# Reshaping a nanobody against an HMA domain-containing protein

The starting design was a 124-residue nanobody aimed at an HMA domain-containing protein from Prevotellaceae.

Target sequence: MALAIVSITTFAQKAKSADTLQITTTPQMHCSNCEKKIKGNIRFVKGVKKIDTSISNQTVTIVYEPKKSNYQDFVKAFENIGYSIEKVSNKK

Starting nanobody: QVQLQESGGGLVQTGGSLRLSCKASGRTGGIAAMAWSRQAPGKQREFVASIEVSDGVTYYSGSVKGRFTVSRDNAKETVYLQMNDLKPEDSAVYYCAAADPDPYSPSGFFRVYWGRGTQVTVSS

Backbone model:
Amino acid sequence: MALAIVSITTFAQKAKSADTLQITTTPQMHCSNCEKKIKGNIRFVKGVKKIDTSISNQTVTIVYEPKKSNYQDFVKAFENIGYSIEKVSNKK
Amino acid sequence: QVQLQESGGGLVQTGGSLRLSCKASGRTGGIAAMAWSRQAPGKQREFVASIEVSDGVTYYSGSVKGRFTVSRDNAKETVYLQMNDLKPEDSAVYYCAAADPDPYSPSGFFRVYWGRGTQVTVSS
């Protein structure tokens, strides 16, 4: 219990230096090329640590450092590759 | 640890061409992608181009597509950026980047390494 709590706390502290953004795109992702385009461009936005795409859920999930980038940086980055984005109604 | 060293920057006339190089050294075997970004004075760093190591697929920002080409020499662990039809707005410090999986984080996390940058100045 204590070791598991400490490990969870340590991981959560590391994760809290990072935030998670979940978004949908317009137009929707239709194929692996859409996913590759998003991953290949967005992963190099400053502070991005992880990016997952799901065609079945029509979501992109981004783990990033909030001191290095913010939502508007992602809005611009996606616009540069032809996508409008909207935040998913979320579960923090 | 991955170290990145850019080279090939300089002064060039509008309409000219320039080729940047970035050599990766250190523990390079896990690099999954390499990229170029650039930053002009007073602007945010912006993505330019990237190349996937495994299949060679490339991506470009809209502002450089058709004019710039990213390529990689597997044997030299070097990525290149061929810049043609250069414009004054391409003037910036160009940074090389590499991404590898982060072995100390949950699956799917990556680390991004950045070089020190090389200056490109395009005169009108």
């Amino acid at each position: 219990m204590a070791l598991a709590i400490v490990s969870i706390t340590t991981f959560a502290q590391k994760a809290k230096s990072a935030d998670t953004l979940q978004i949908t795109t317009t137009p929707q992702m239709h194929c692996s090329n859409c996913e590759k385009k998003i991953k290949g461009n967005i992963r190099f936005v400053k502070g991005v640590k992880k990016i997952d795409t799901s065609i079945s859920n029509q979501t992109v999930t981004i783990v990033y450092e909030p001191k290095k980038s913010n939502y508007q940086d992602f809005v611009k980055a996606f616009e540069n590759i032809g996508y409008s984005i909207e935040k998913v109604s979320n579960k923090k | 640890q991955v170290q990145l060293q850019e080279s090939g920057g300089g002064l060039v006339q509008t309409g000219g061409s320039l080729r940047l190089s970035c050599k990766a050294s250190g523990r390079t075997g896990g690099i999954a992608a390499m990229a170029w970004s650039r930053q002009a004075p007073g602007k945010q760093r912006e993505f330019v181009a990237s190349i996937e190591v495994s299949d060679g697929v490339t991506y470009y920002s809209g502002s450089v597509k058709g004019r710039f080409t990213v390529s990689r020499d597997n044997a030299k662990e070097t990525v290149y950026l061929q810049m043609n039809d250069l414009k004054p707005e391409d003037s910036a410090v160009y940074y090389c980047a590499a991404a590898d999986p982060d072995p100390y984080s949950p699956s799917g996390f990556f680390r991004v390494y950045w070089g020190r940058g090389t200056q490109v100045t395009v005169s009108s």

Every structure and effect here was computed by a model, not measured. Numbering runs sequentially along each chain, without an antibody scheme.

The nanobody sat against a helix and a neighboring strand. Its Ala33, Ala35, Ala97, Ala99 and Val112 surrounded the target's helical Phe44, while Phe109 and Phe110 in CDR3 lay along the target's strand at Lys49 and Lys50. In CDR2, Glu52 and Asp55 formed salt bridges with the target's Arg43 and Lys36.

At each step, a script altered the best design so far, which served as the comparison. Replaced residues always belong to the nanobody, and the partners they touch to the target.

## M34F, Y59D and F110Y

Met34 in CDR1 grazed Phe44, and Tyr59 in CDR2 leaned on Lys36 and Lys37. Phe110 contacted Arg43 and Val48 through Lys50, with a backbone hydrogen bond to Lys49.

The model predicted impaired binding. It could not place the variant reliably, leaving the cause unclear, and the starting design stayed.

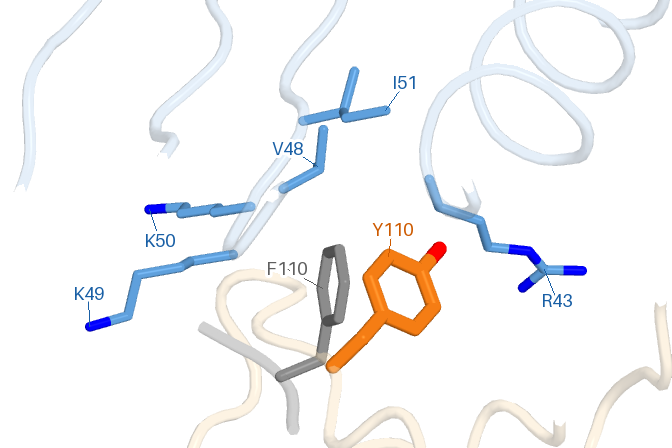
F110Y near the target's Arg43 and Val48 through Ile51, with the old side chain gray, the new one orange and target residues blue. The close-ups each come from a single predicted structure, whose polar contacts are dashed; some don't hold up in repeat predictions, and the text doesn't count them.

## A33P, F109Y and F110L

Ala33 in CDR1 touched Phe44, Phe109 rested against Lys49, Lys50 and Val63, and Phe110 bridged helix and strand.

Per the model, this set probably impaired recognition. No dependable pose emerged, though leucine may have covered too little of the surface that Phe110 had occupied.

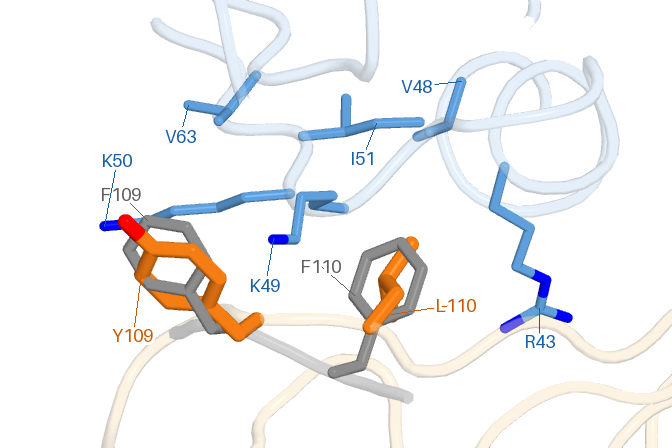
F110L and F109Y beside the target's Arg43, Val48 through Ile51, and Val63.

## G108A, F110Y and V112L

Within CDR3, Gly108 brushed Lys49 and Lys50, Phe110 lay against the same strand, and Val112 met Phe44.

The predicted effect on binding was strongly unfavorable, and the pose was uncertain. All three replacements added bulk, so crowding is one possible explanation.

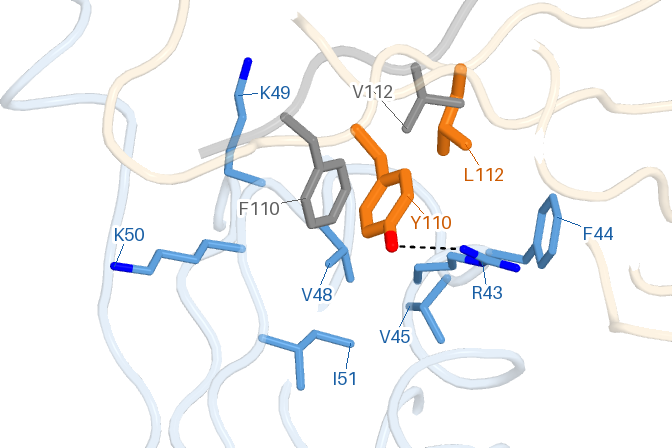
F110Y and V112L with the target's Arg43 through Val45 and Val48 through Ile51.

## Y104D and R111D

Neither Tyr104 nor Arg111, both in CDR3, had a consistent partner on the target.

The prediction was improved binding, making this the best design so far. Asp104 formed a salt bridge with Lys39 and Asp111 another with Lys49, although the nanobody's Phe109 lost Val63. Two added acids and one fewer arginine plausibly suited this lysine-rich surface.

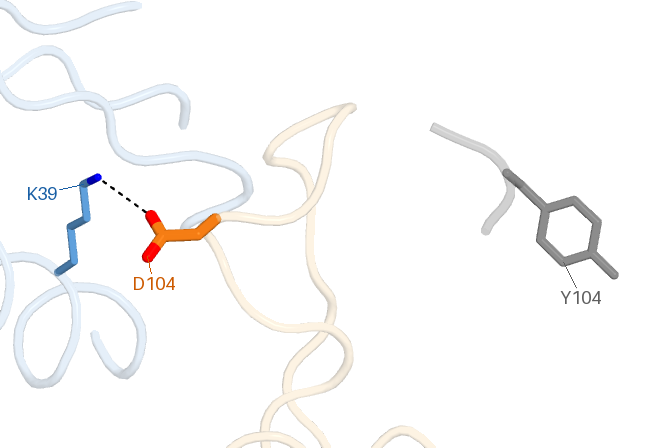
Y104D beside the target's Lys39, with the old binder laid onto the new pose.

## A35G, F109L and F110Y

Ala35 in CDR1 touched Phe44, Phe109 covered Lys49 and Lys50, and Phe110 now also reached Ile51.

According to the model, recognition probably fell sharply. Gly35 only skimmed Phe44, while Leu109 kept both lysines. Tyr110 hydrogen-bonded to the Arg43 backbone but gave up Val48, Lys50 and Ile51, and the nanobody's Asp104 lost its salt bridge. The new polar contact apparently could not repay the lost packing.

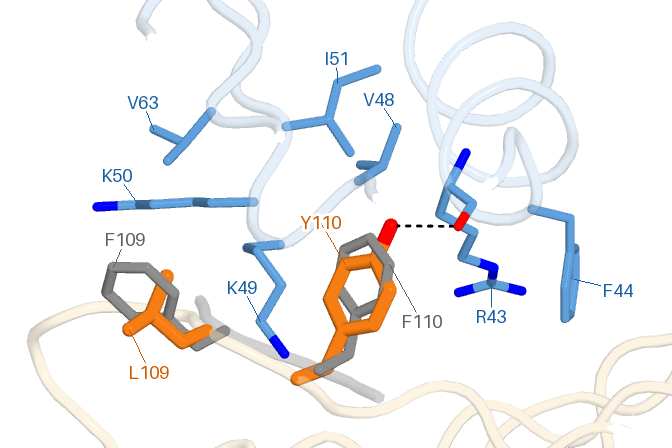
F110Y and F109L among the target's Arg43, Phe44, Val48 through Ile51, and Val63.

## A33G, A99L and G108A

Ala33 and CDR3's Ala99 both touched Phe44, while Gly108 lay lightly against Lys49 through Ile51.

The computed effect on binding was very unfavorable. With no trustworthy pose, the loss could not be traced to any one replacement.

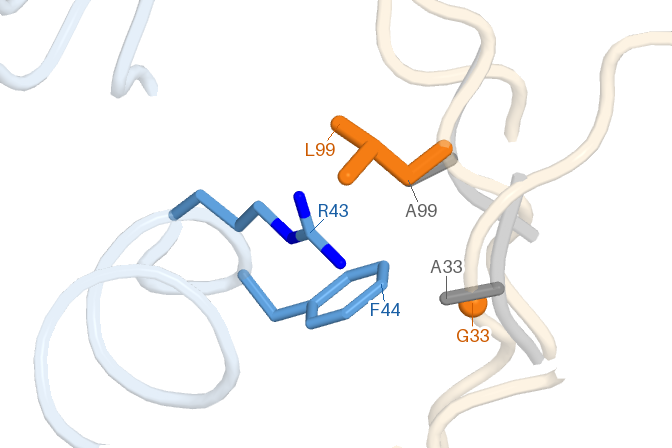
A99L and A33G next to the target's Arg43 and Phe44.

## D104P and D111K

Asp104 and Asp111 held the salt bridges to Lys39 and Lys49.

The model returned weaker predicted binding. Neither Pro104 nor Lys111 found a lasting partner. This mirrored the earlier gain and supported the inference that negative charge helped, without showing which acid mattered more.

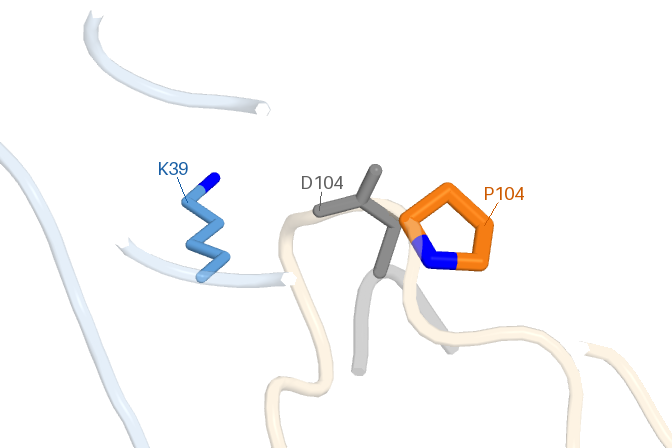
D104P near the target's Lys39.

## E52D, A98K and D111S

Glu52 paired with Arg43 and Asp111 with Lys49, while Ala98 in CDR3 hardly met Phe44.

Per the model, recognition probably suffered. Asp52 only grazed Arg43, Lys98 remained marginal, and Ser111 had no regular contact. The nanobody's Asp104 also lost Lys39. Aspartate is one carbon shorter than glutamate, so position 52 seemingly needed reach as well as charge.

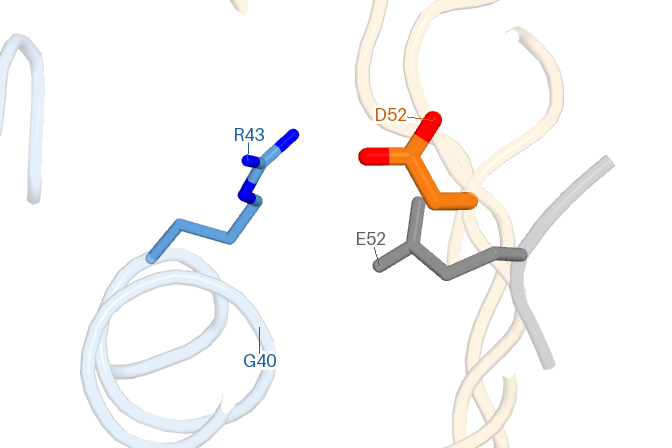
E52D with the target's Gly40 and Arg43.

## A32Q, A99L and S105M

Ala32 in CDR1 brushed Arg43, Ala99 touched Phe44, and Ser105 in CDR3 had no stable partner.

The predicted effect on binding was favorable, and all three were carried forward. Gln32 made no consistent contact, but Leu99 spanned Arg43 and Phe44, and Met105 settled against the helical Phe11 and Lys14. Elsewhere in the nanobody, Asp102 gained a salt bridge with Lys14, while Asp104 lost Lys39.

The longer hydrophobic side chains probably buried more surface. A99L had also appeared in a losing set, so its companions evidently mattered.

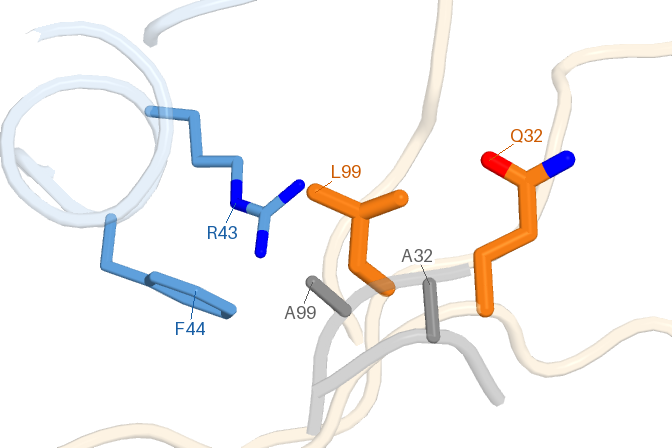
A99L and A32Q beside the target's Arg43 and Phe44.

## D102Q, M105Y and F110E

In CDR3, Asp102 paired with Lys14, Met105 touched Phe11 and Lys14, and Phe110 covered Arg43 and the strand.

The model predicted severely impaired binding and settled on no reliable pose. Neutralizing an acid and putting a charge where an aromatic ring had packed were both plausible costs.

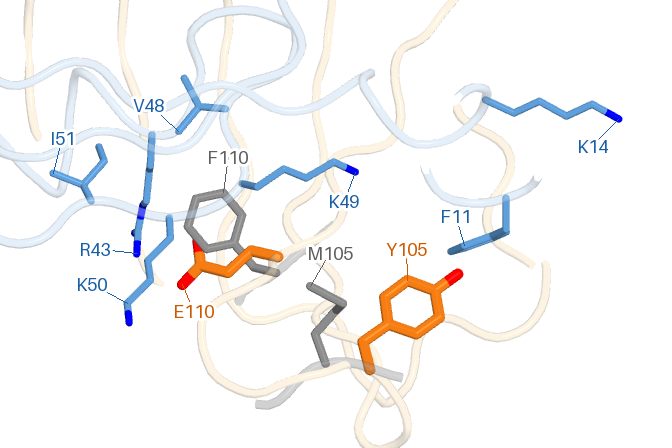
F110E and M105Y with the target's Phe11, Lys14, Arg43 and Val48 through Ile51.

## A35F, A97T and L99I

Ala35, CDR3's Ala97 and Leu99 all lined the space around Phe44, with Leu99 also touching Arg43.

Recognition, as modelled, probably declined steeply. Phe35 reached Arg43 and Phe44, but Thr97 lost its contact, Ile99 merely skimmed Arg43, and the nanobody's Val112 came away from Phe44. The added bulk may have displaced the target's ring from its pocket.

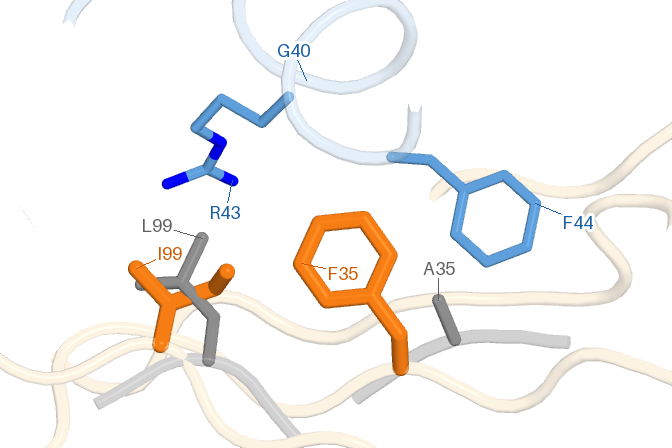
A35F and L99I around the target's Gly40, Arg43 and Phe44.

## A33V, L99I and G108P

Ala33 and Leu99 flanked Phe44, and Gly108 sat at the edge of Lys49 and Lys50.

The expected effect on binding was strongly unfavorable. The pose was unresolved, but side chains branching close to the backbone might have crowded the pocket, and proline might have distorted the loop.

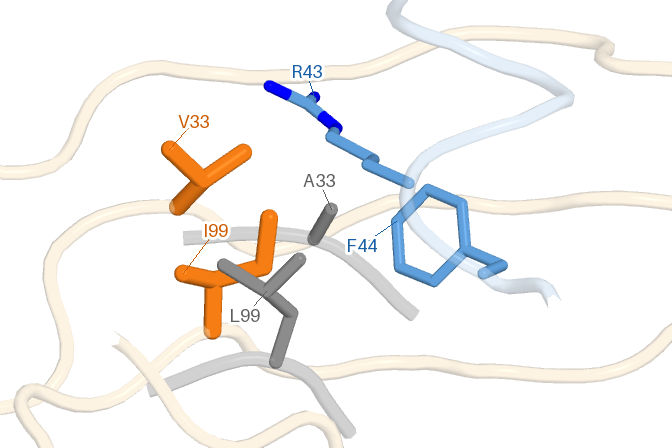
L99I and A33V near the target's Arg43 and Phe44.

## S50D, E52L and A97E

Ser50 in CDR2 and Ala97 both touched Phe44, and Glu52 paired with Arg43.

The prediction was much weaker binding, with no credible placement. Two acids beside a hydrophobic ring would be costly to bury, and leucine could not form the salt bridge.

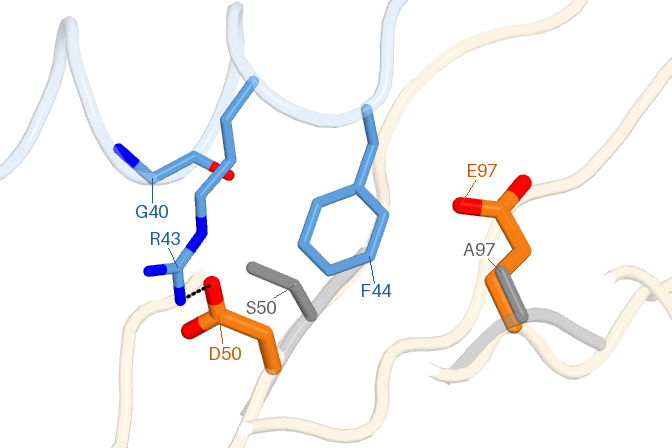
S50D and A97E with the target's Gly40, Arg43 and Phe44.

## S107D, F109V and D111Q

Ser107 in CDR3 brushed Lys50, Phe109 lay against Lys49, Lys50 and Val63, and Asp111 paired with Lys49.

Per the model, recognition was probably much poorer. Asp107 stayed peripheral, Val109 scarcely reached the lysines, and Gln111 had no lasting partner. The nanobody's Asp102 also lost its bridge to Lys14. Valine was likely too short to cover the lysines' hydrocarbon stems.

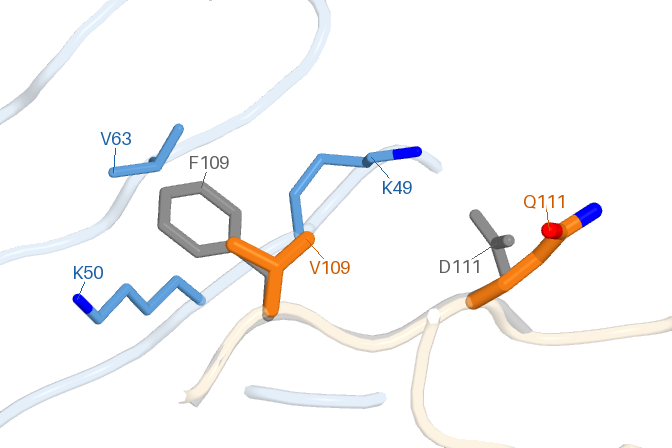
F109V and D111Q beside the target's Lys49, Lys50 and Val63.

## F109D and D111Y

Phe109 provided packing and Asp111 a salt bridge, both involving Lys49.

The computed effect on binding was heavily unfavorable. Asp109 only grazed the lysines and Tyr111 made no consistent contact, while the nanobody's Asp102 and Met105 lost their hold on the Phe11 and Lys14 patch. Ring and acid were apparently not interchangeable between these positions.

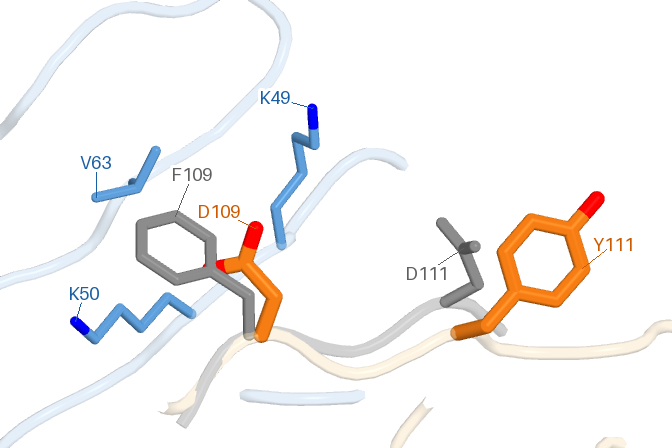
F109D and D111Y near the target's Lys49, Lys50 and Val63.

## D104N and G108A

By now, Asp104 touched Thr10 and formed a salt bridge with Lys14. Gly108 still skirted Lys49 and Lys50.

The model predicted a large drop in binding. Asn104 contacted Phe11 instead, the nanobody's Met105 lost Lys14, and Ala108 remained marginal. Losing the charge may explain this, but every set containing G108A fared badly, so the loop may also have needed glycine's flexibility.

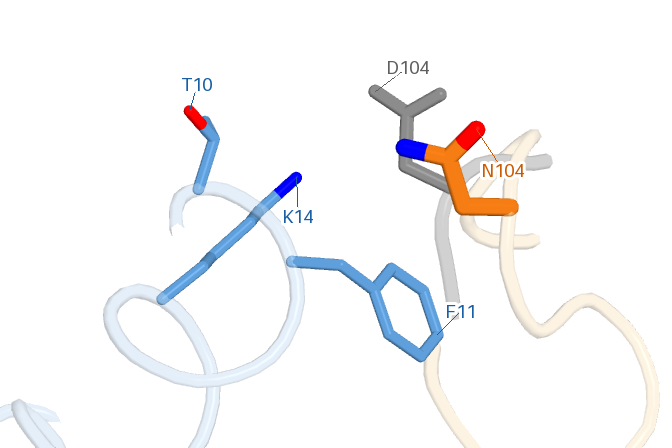
D104N with the target's Thr10, Phe11 and Lys14.

## G30S, D100L and F109Y

Gly30 in CDR1 and Asp100 in CDR3 had no regular partners, while Phe109 touched Lys49, Lys50 and Val63.

According to the model, recognition was probably enhanced, and this became the best design so far. Ser30 and Leu100 made no lasting contacts, and Tyr109 kept the lysines but not Val63. These contacts do not explain the gain, and F109Y had earlier been part of a losing set.

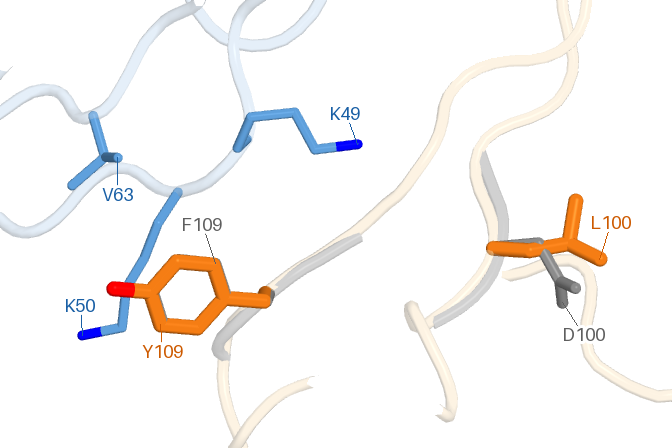
F109Y and D100L with the target's Lys49, Lys50 and Val63.

## S50I, A97T and G108S

Ser50 and Ala97 bordered Phe44, and Gly108 lightly touched Lys49 and Lys50.

The predicted effect on binding was markedly unfavorable. The new residues kept those contacts, but more distant ones vanished: the nanobody's Gly62, Asp102 and Asp104 lost links to the target's Asn80, Lys14 and Thr10, respectively. Larger side chains may have nudged the whole binder out of position.

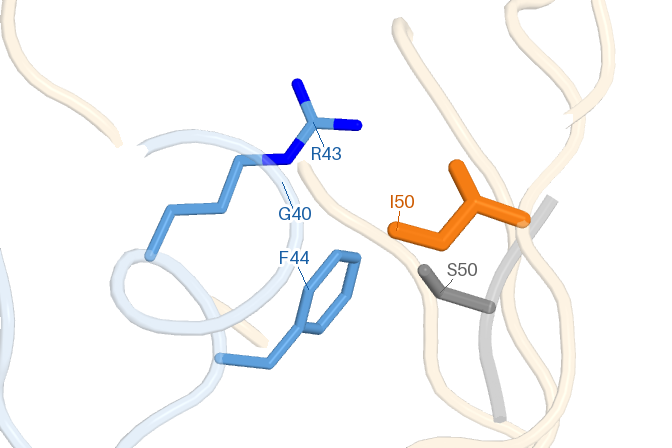
S50I beside the target's Gly40, Arg43 and Phe44.

## P106M, Y109P and F110L

Pro106 in CDR3 touched Phe11, Tyr109 covered Lys49 and Lys50, and Phe110 packed and hydrogen-bonded along the strand.

The model predicted greatly impaired binding and gave no dependable pose. Removing both rings while relocating a proline could have disrupted both packing and loop shape.

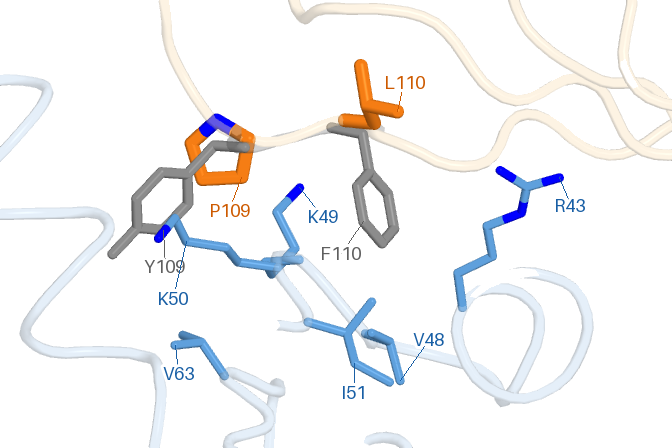
F110L and Y109P near the target's Arg43, Val48 through Ile51, and Val63, with the variant laid onto the earlier design's pose.

## The overall best design

The best design carried G30S, A32Q, A99L, D100L, Y104D, S105M, F109Y and R111D. Its predicted binding was far better than the starting design's, and its interface was modelled confidently.

Final nanobody: QVQLQESGGGLVQTGGSLRLSCKASGRTGSIQAMAWSRQAPGKQREFVASIEVSDGVTYYSGSVKGRFTVSRDNAKETVYLQMNDLKPEDSAVYYCAALLPDPDMPSGYFDVYWGRGTQVTVSS

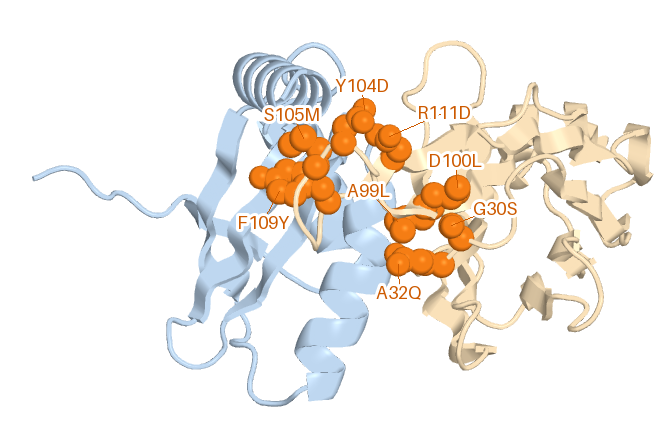
The final complex, with the target pale blue, the binder pale orange and side chains that differ from the start as orange spheres.

## What this target wants from a binder

Replacements always came in groups, so individual preferences remain inferences. The predictions favored a snug, uncharged pocket for the target's Phe44, with small residues at binder positions 33, 35, 50 and 97, leucine at 99 and valine at 112.

Along the target's strand, they favored phenylalanine at binder position 110, with its backbone bonded to Lys49, plus an aromatic ring at 109 and glycine at 108. The binder's Met105 and Pro106 extended the packing to the target's Phe11.

Around these patches, the predictions favored acids within reach of positive charges: the binder's Glu52 for the target's Arg43, Asp102 and Asp104 for Lys14, and Asp111 for Lys49. They disfavored sets that removed those acids, put charges in the Phe44 pocket or crowded its small residues, shrank position 109, or replaced the binder's Gly108 or Phe110.